A binder for this site had to cover a patch of aromatic and aliphatic side chains while accommodating the charged groups and loop backbone beside them. The target was a bacterial bifunctional deaminase-reductase C-terminal domain-containing protein from Bacteroidales, and the binder was a 75-residue minibinder. All structures and binding effects described here were computed, not measured.

Target sequence: MSKIKAHVAISLDGYIAHTDGETNWIPGELAKEISEIHQTSEILLAGFNTYEAIFEQCAGSWPYKNTYVISHHDFSALANKNLQFLFCDQFEQISTLKKEAAGDISVIGGGNLITFLLNNGLLDELNLYIVPVLLGDGIRFLGKTYDVNVKSSKTEEYKGTTKICYILN

Starting binder: MSREERVLLALGELLIEKNFEMLQIEKMKDYFLVKVRNRDTGEEYVVAIWEDDKGKIRAIINRAEDVDVEFEEEQ

The two are predicted to dock like this:
């Protein structure tokens, strides 16, 4: 069964972006490396707001392959060979992806999707990159979660950040 | 003004702003799906436009060649 993995840059005070979605506080080299992880993943999961932001940023051309977007509306009309939309029964559909995928699944974001995956026991690995900055306000990493147990963790210094890899399932 | 009327008004503004000619429109359950052509370049796009739960108008503009959907032509 394939693993679902996330790579998340986070501020010291727990935000993933400014309130307007800006991420200029994330070191460029880290952002590039996280993007490269997504570029090489067999399957990607994305929340709709994340899809929207990337799609706009890339001038209407989706830069990844085999992406599944979690949405509250049936946007199947916007699908193509690299981009599908999961509208209903999202737990069942993501569980099926884990069973059928030949390789691991990466989560592009955002916080609501990661929260959903955590609360449903679907996220297997969380890589946090703690950037030494205080934002004061912004978009929270997670929404409402229950207590989540971590099986193991590994901490290392990584290019001016503290990286923590949590194994969850 | 209804949510539908607000979205259609915003569509009209988008068509003017982008210099789009509307070729077809379909009403989906929660959004309008619109085939358009840029009057300057002739390039065709598929637009999804709707009002979100916070009352904000949102739109996704895809190149028609990058979307598998086919509209029924009116004859």
């Amino acid at each position: 069964m394939s693993k679902i993995k996330a790579h998340v840059a986070i501020s010291l005070d727990g935000y993933i972006a400014h309130t307007d979605g800006e991420t200029n506080w994330i070191p460029g080299e880290l952002a590039k490396e996280i993007s490269e992880i997504h570029q090489t993943s067999e399957i990607l999961l994305a929340g709709f707001n994340t899809y929207e932001a990337i799609f706009e940023q890339c001038a209407g051309s989706w830069p990844y392959k085999n992406t599944y977007v979690i949405s509250h509306h049936d946007f199947s009309a916007l699908a193509n060979k690299n981009l599908q939309f999961l509208f209903c029964d999202q737990f069942e559909q993501i569980s099926t992806l884990k069973k059928e995928a030949a390789g691991d699944i990466s989560v592009i974001g955002g916080g609501n999707l990661i929260t959903f995956l955590l609360n449903n026991g679907l996220l297997d690995e969380l890589n946090l990159y703690i950037v030494p900055v205080l934002l004061g306000d912004g978009i929270r990493f997670l929404g409402k979660t229950y207590d989540v147990n971590v099986k193991s963790s590994k901490t290392e210094e990584y290019k001016g950040t503290t990286k923590i890899c949590y194994i969850l399932n | 003004m209804s949510r539908e009327e607000r979205v259609l008004l915003a569509l009209g503004e988008l068509l003017i702003e982008k210099n789009f000619e509307m070729l077809q429109i379909e009403k989906m359950k929660d959004y309008f799906l619109v085939k358009v052509r840029n009057r300057d370049t002739g390039e065709e796009y598929v637009v999804a436009i709707w009002e979100d739960d916070k009352g904000k108008i949102r739109a996704i503009i895809n190149r028609a060649e990058d979307v598998d959907v086919e509209f029924e032509e009116e004859q």

In the starting model, the binder's strands laid Ala48, Trp50, Ile60 and Asn62 against a surface that included the target's Phe48, Phe55, Phe75 and Leu78. The binder's loops met the target between His73 and Asn80.

## Candidate 1: position 60

What tryptophan in place of Ile60 did, in essence, was reduce predicted binding. From the fourth strand, isoleucine had contacted the target's Phe48, Tyr51, Glu52, Phe55 and Leu78. The tryptophan variant could not be placed reliably, so crowding by the larger ring remained a conjecture. The starting design was kept.

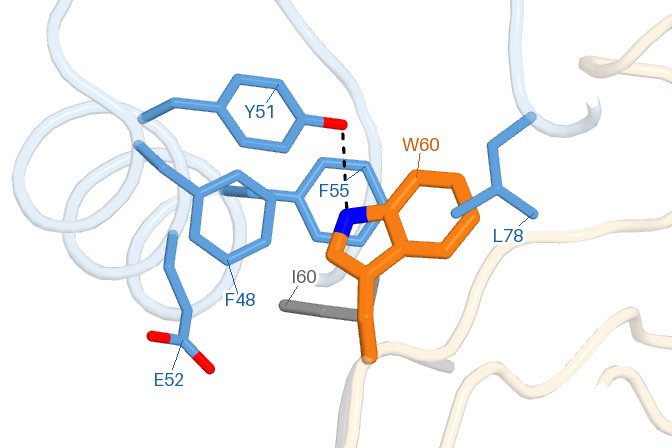
Tryptophan (orange) in place of Ile60 (gray), with the target's Phe48, Tyr51, Glu52, Phe55 and Leu78 in blue. Dashes in these pictures mark polar contacts in a single prediction; the discussion ignores those that don't recur across predictions.

## Candidate 2: position 61

With alanine in place of Ile61, the binder was predicted to bind much as before. Both residues only grazed the target from the fourth strand. Gains and losses of contact elsewhere may have offset each other, and isoleucine was retained.

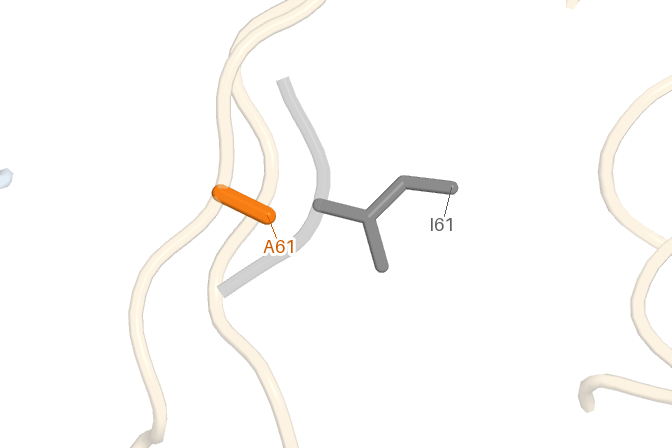
Alanine in place of Ile61, with no target residue near enough to draw.

## Candidate 3: position 31

What tryptophan in place of Tyr31 did to modelled binding was leave it about level. Either loop residue hydrogen-bonded to the backbone of the target's Asp74 and lay against Asp74 and Phe75. Tryptophan also reached the target's Ala77, without evident benefit, and was not adopted.

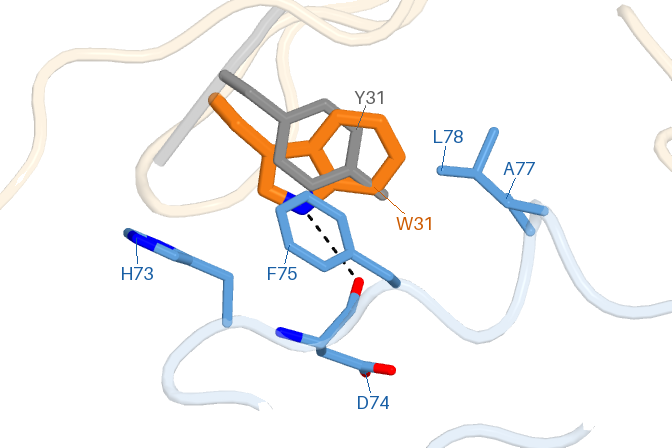
Tryptophan in place of Tyr31, near the target's Asp74, Phe75 and Ala77.

## Candidate 4: position 68

Bearing glutamate in place of Asp68, the binder had essentially unchanged predicted affinity. This loop position lost its backbone hydrogen bond to the target's Ala79 and its contact with Asn80, which suggested that neither was critical. Aspartate stayed.

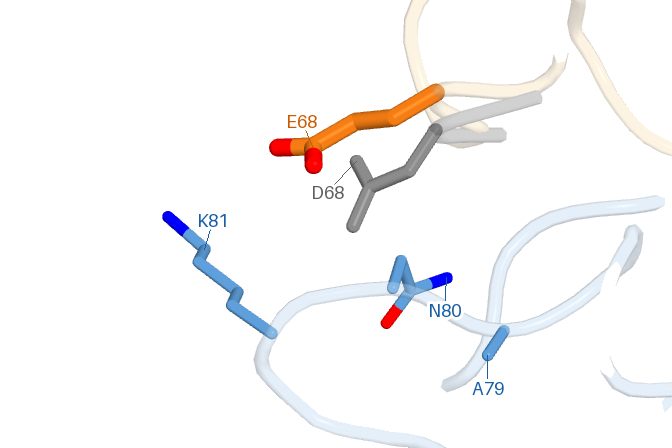
Glutamate in place of Asp68, with the target's Ala79, Asn80 and Lys81.

## Candidate 5: position 69

The effect of histidine in place of Val69 was to boost predicted binding. Both loop residues rested on the target's Ala77, and the binder's Val67 drew away from the target's Leu78, so the contacts did not explain the gain. This became the best design so far.

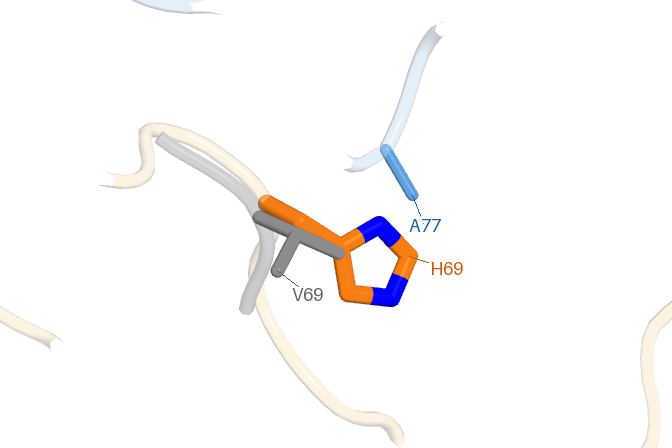
Histidine in place of Val69, beside the target's Ala77.

## Candidate 6: position 63

Given histidine in place of Arg63, the binder was expected to bind about as readily as before. Arginine, on the fourth strand, had only brushed the target's Gly60, whereas histidine settled against it and hydrogen-bonded to the Ala59 backbone. The binder's Leu33, however, lost contact with the target's Ala77. The substitution was set aside.

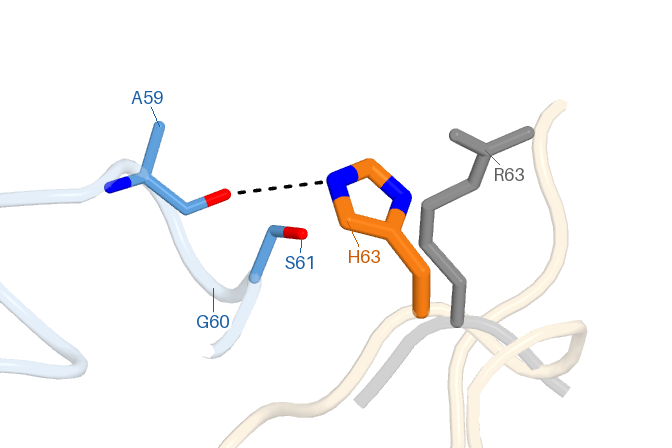
Histidine in place of Arg63, with the target's Ala59, Gly60 and Ser61.

## Candidate 7: position 67

What isoleucine in place of Val67 did to computed binding was leave it much as it was. Valine had skimmed the target's Ala77, Leu78 and Ala79 from its loop. Isoleucine engaged Leu78, but the binder's Ile60 released it, perhaps an even exchange. Valine was kept.

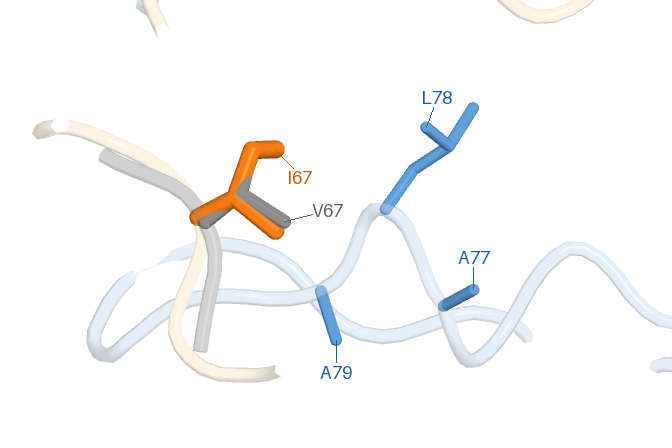
Isoleucine in place of Val67, with the target's Ala77, Leu78 and Ala79.

## Candidate 8: position 61

Carrying valine in place of Ile61, the binder bound with similar predicted strength. Both side chains made only glancing contact with the target's Phe55 and Gly60, consistent with the earlier tolerance of alanine. Isoleucine again remained.

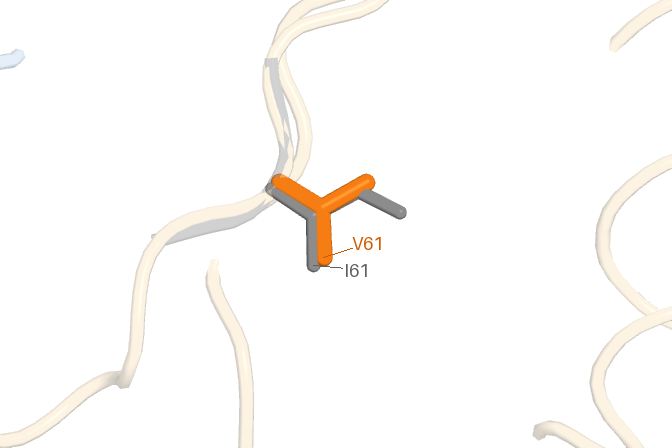
Valine in place of Ile61, with no target residue within drawing distance.

## Candidate 9: position 62

What isoleucine in place of Asn62 did was raise predicted affinity. This fourth-strand position kept its contact with the target's Phe55 and added Leu78. A branched hydrocarbon probably suited these nonpolar neighbours better than an amide, even though the binder's Leu33 and Ile60 lost their respective contacts with the target's Ala77 and Leu78. Ile62 joined His69 in the best design so far.

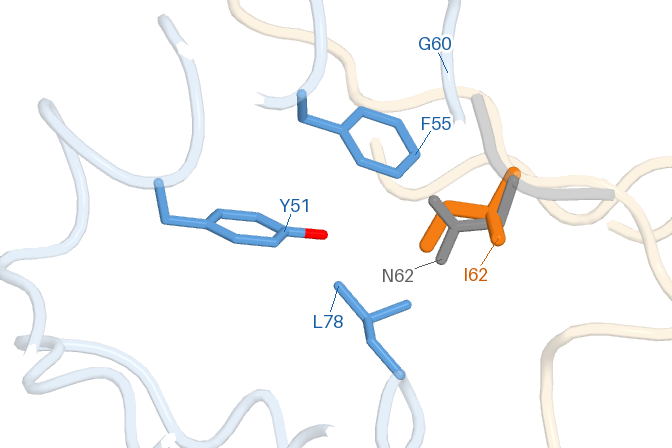
Isoleucine in place of Asn62, with the target's Tyr51, Phe55, Gly60 and Leu78.

## Candidate 10: position 67

With glycine in place of Val67, the binder was now predicted to bind far less readily. Neither residue made more than marginal contact, and the binder's Leu33 and Ile60 even regained their lost partners, so the contacts did not account for the drop. Glycine may have left the loop too flexible, and it was rejected.

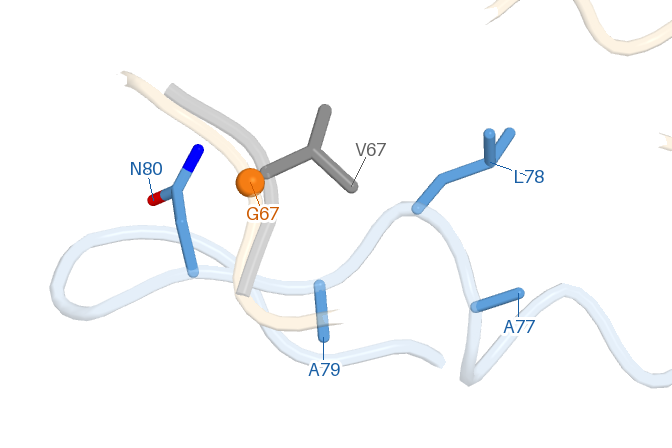
Glycine in place of Val67, with the target's Ala77, Leu78, Ala79 and Asn80.

## Candidate 11: position 60

What aspartate in place of Ile60 did to predicted binding was weaken it greatly. Packing against the target's Phe48 and Phe55 disappeared, and the new carboxylate sat close to that of Glu52. Lost nonpolar burial and charge repulsion probably both contributed. Isoleucine was retained.

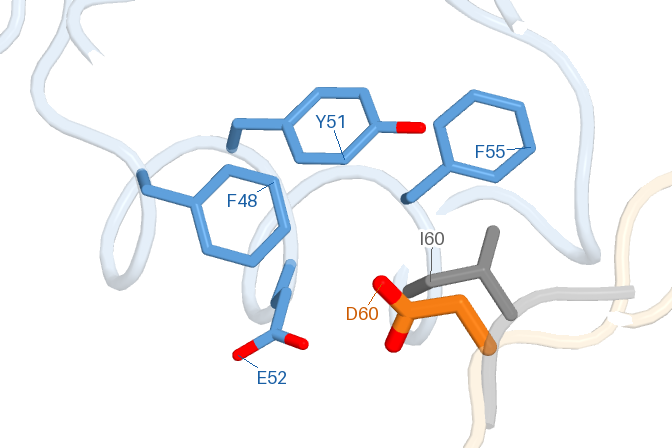
Aspartate in place of Ile60, with the target's Phe48, Tyr51, Glu52 and Phe55.

## Candidate 12: position 67

Bearing alanine in place of Val67, the binder bound less strongly in the model, though the loss was smaller than with glycine. Alanine still grazed the target's Ala77 and Ala79 but no longer Leu78. The series suggested that β-branched valine or isoleucine steadied the loop, alanine less so and glycine least. Valine stayed.

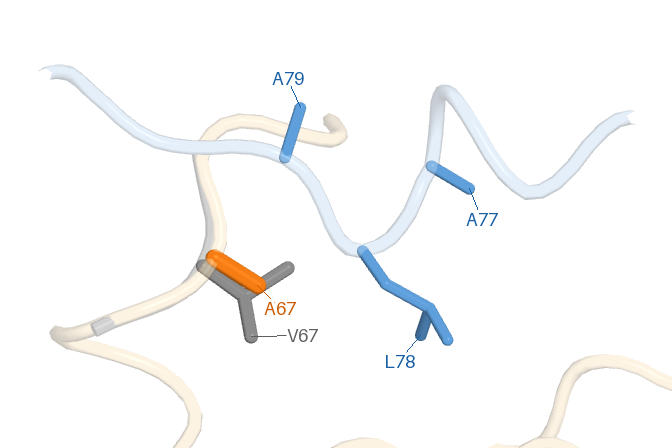
Alanine in place of Val67, with the target's Ala77, Leu78 and Ala79.

## Candidate 13: position 30

The effect of tyrosine in place of Asp30 was to improve predicted binding. From its loop, aspartate had touched and hydrogen-bonded to the target's His73. Tyrosine gave up that bond but lay against both His73 and Phe75, and the broader aromatic contact plausibly outweighed the loss. Tyr30 was added to the best design so far.

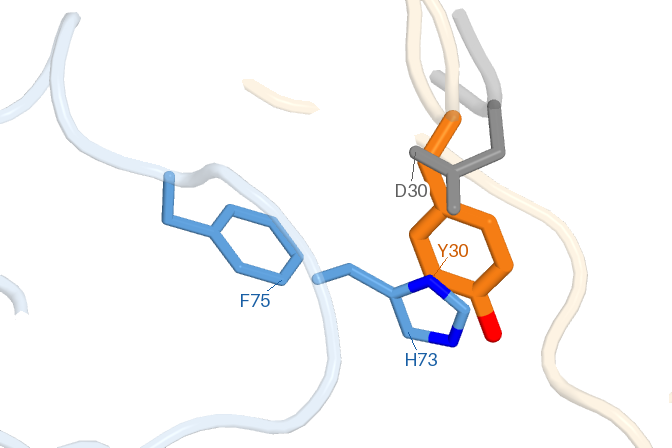
Tyrosine in place of Asp30, with the target's His73 and Phe75.

## Candidate 14: position 31

Given alanine in place of Tyr31, the binder was now expected to bind much less readily. The hydrogen bond to the backbone of the target's Asp74 vanished, and the methyl group scarcely reached Phe75. Since tryptophan had been tolerated, the position appeared to need a large ring able to donate a hydrogen bond. Tyrosine was kept.

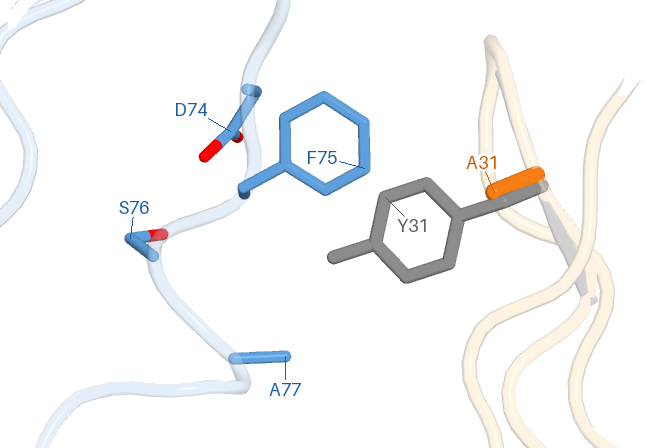
Alanine in place of Tyr31, with the target's Asp74, Phe75, Ser76 and Ala77.

## Candidate 15: position 48

What proline in place of Ala48 did to computed binding was leave it roughly unchanged. Both residues met the target's Leu78 from the third strand. New contacts from the binder's Arg63 and Asp66 to the target's Gly60 and Ser61, respectively, brought no clear advantage, and alanine remained.

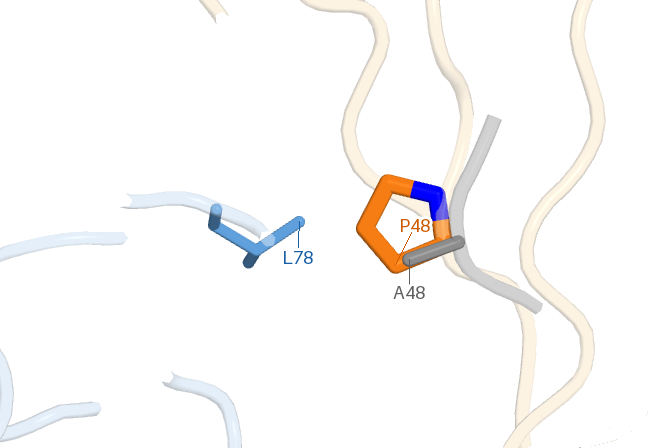
Proline in place of Ala48, beside the target's Leu78.

## Candidate 16: position 58

Carrying lysine in place of Arg58, the binder had about the same predicted affinity. This fourth-strand position kept its salt bridge with the target's Glu52 but lost its hydrogen bond to Asn49, suggesting that the latter was dispensable. Arginine was retained.

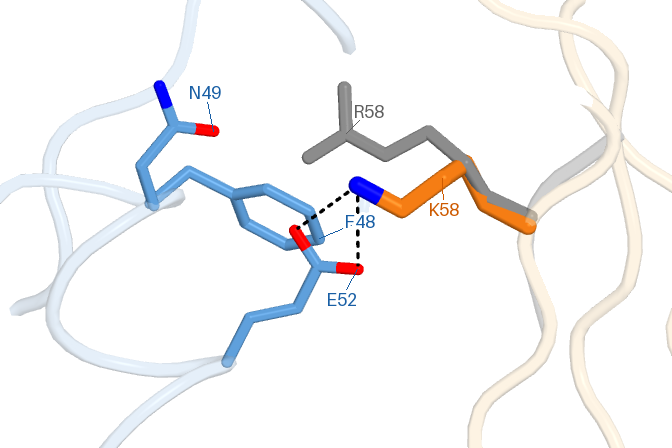
Lysine in place of Arg58, with the target's Phe48, Asn49 and Glu52.

## The resulting design and the site's preferences

The best design overall was candidate 13, which combined tyrosine in place of Asp30, isoleucine in place of Asn62 and histidine in place of Val69. Its predicted binding was far better than that of the starting design, and its interface was modelled with confidence.

Final binder: MSREERVLLALGELLIEKNFEMLQIEKMKYYFLVKVRNRDTGEEYVVAIWEDDKGKIRAIIIRAEDVDHEFEEEQ

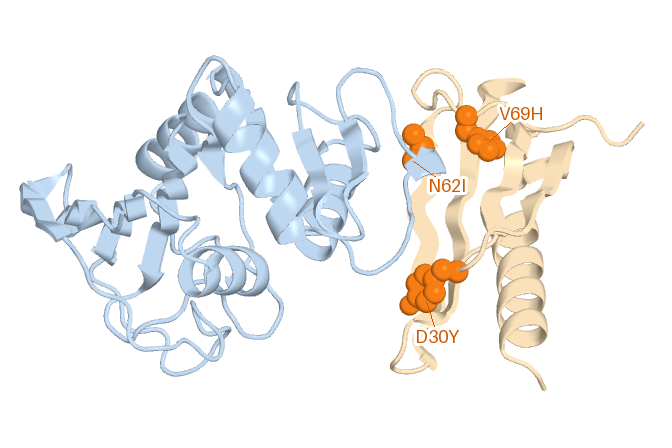
The final complex, with the target pale blue, the binder pale orange and the substituted side chains as orange spheres.

The predictions favored a nonpolar centre, with the binder's Ile60 and Ile62 together covering the target's Phe48, Tyr51, Phe55 and Leu78. Beside them lay the binder's Trp50, which was never varied, and a compact residue at position 48. They also favored aromatic residues at binder positions 30 and 31 against the target's loop from His73 to Phe75, with a hydrogen-bond donor at 31. Elsewhere in the binder, they preferred a β-branched residue at 67 and, for unclear reasons, histidine over valine at 69. Either arginine or lysine at 58 paired with the target's Glu52, and binder positions 61, 63 and 68 tolerated the substitutions tried. The changes to avoid, by these predictions, were an acidic or very bulky residue at 60, removal of the ring at 31, and alanine or especially glycine at 67.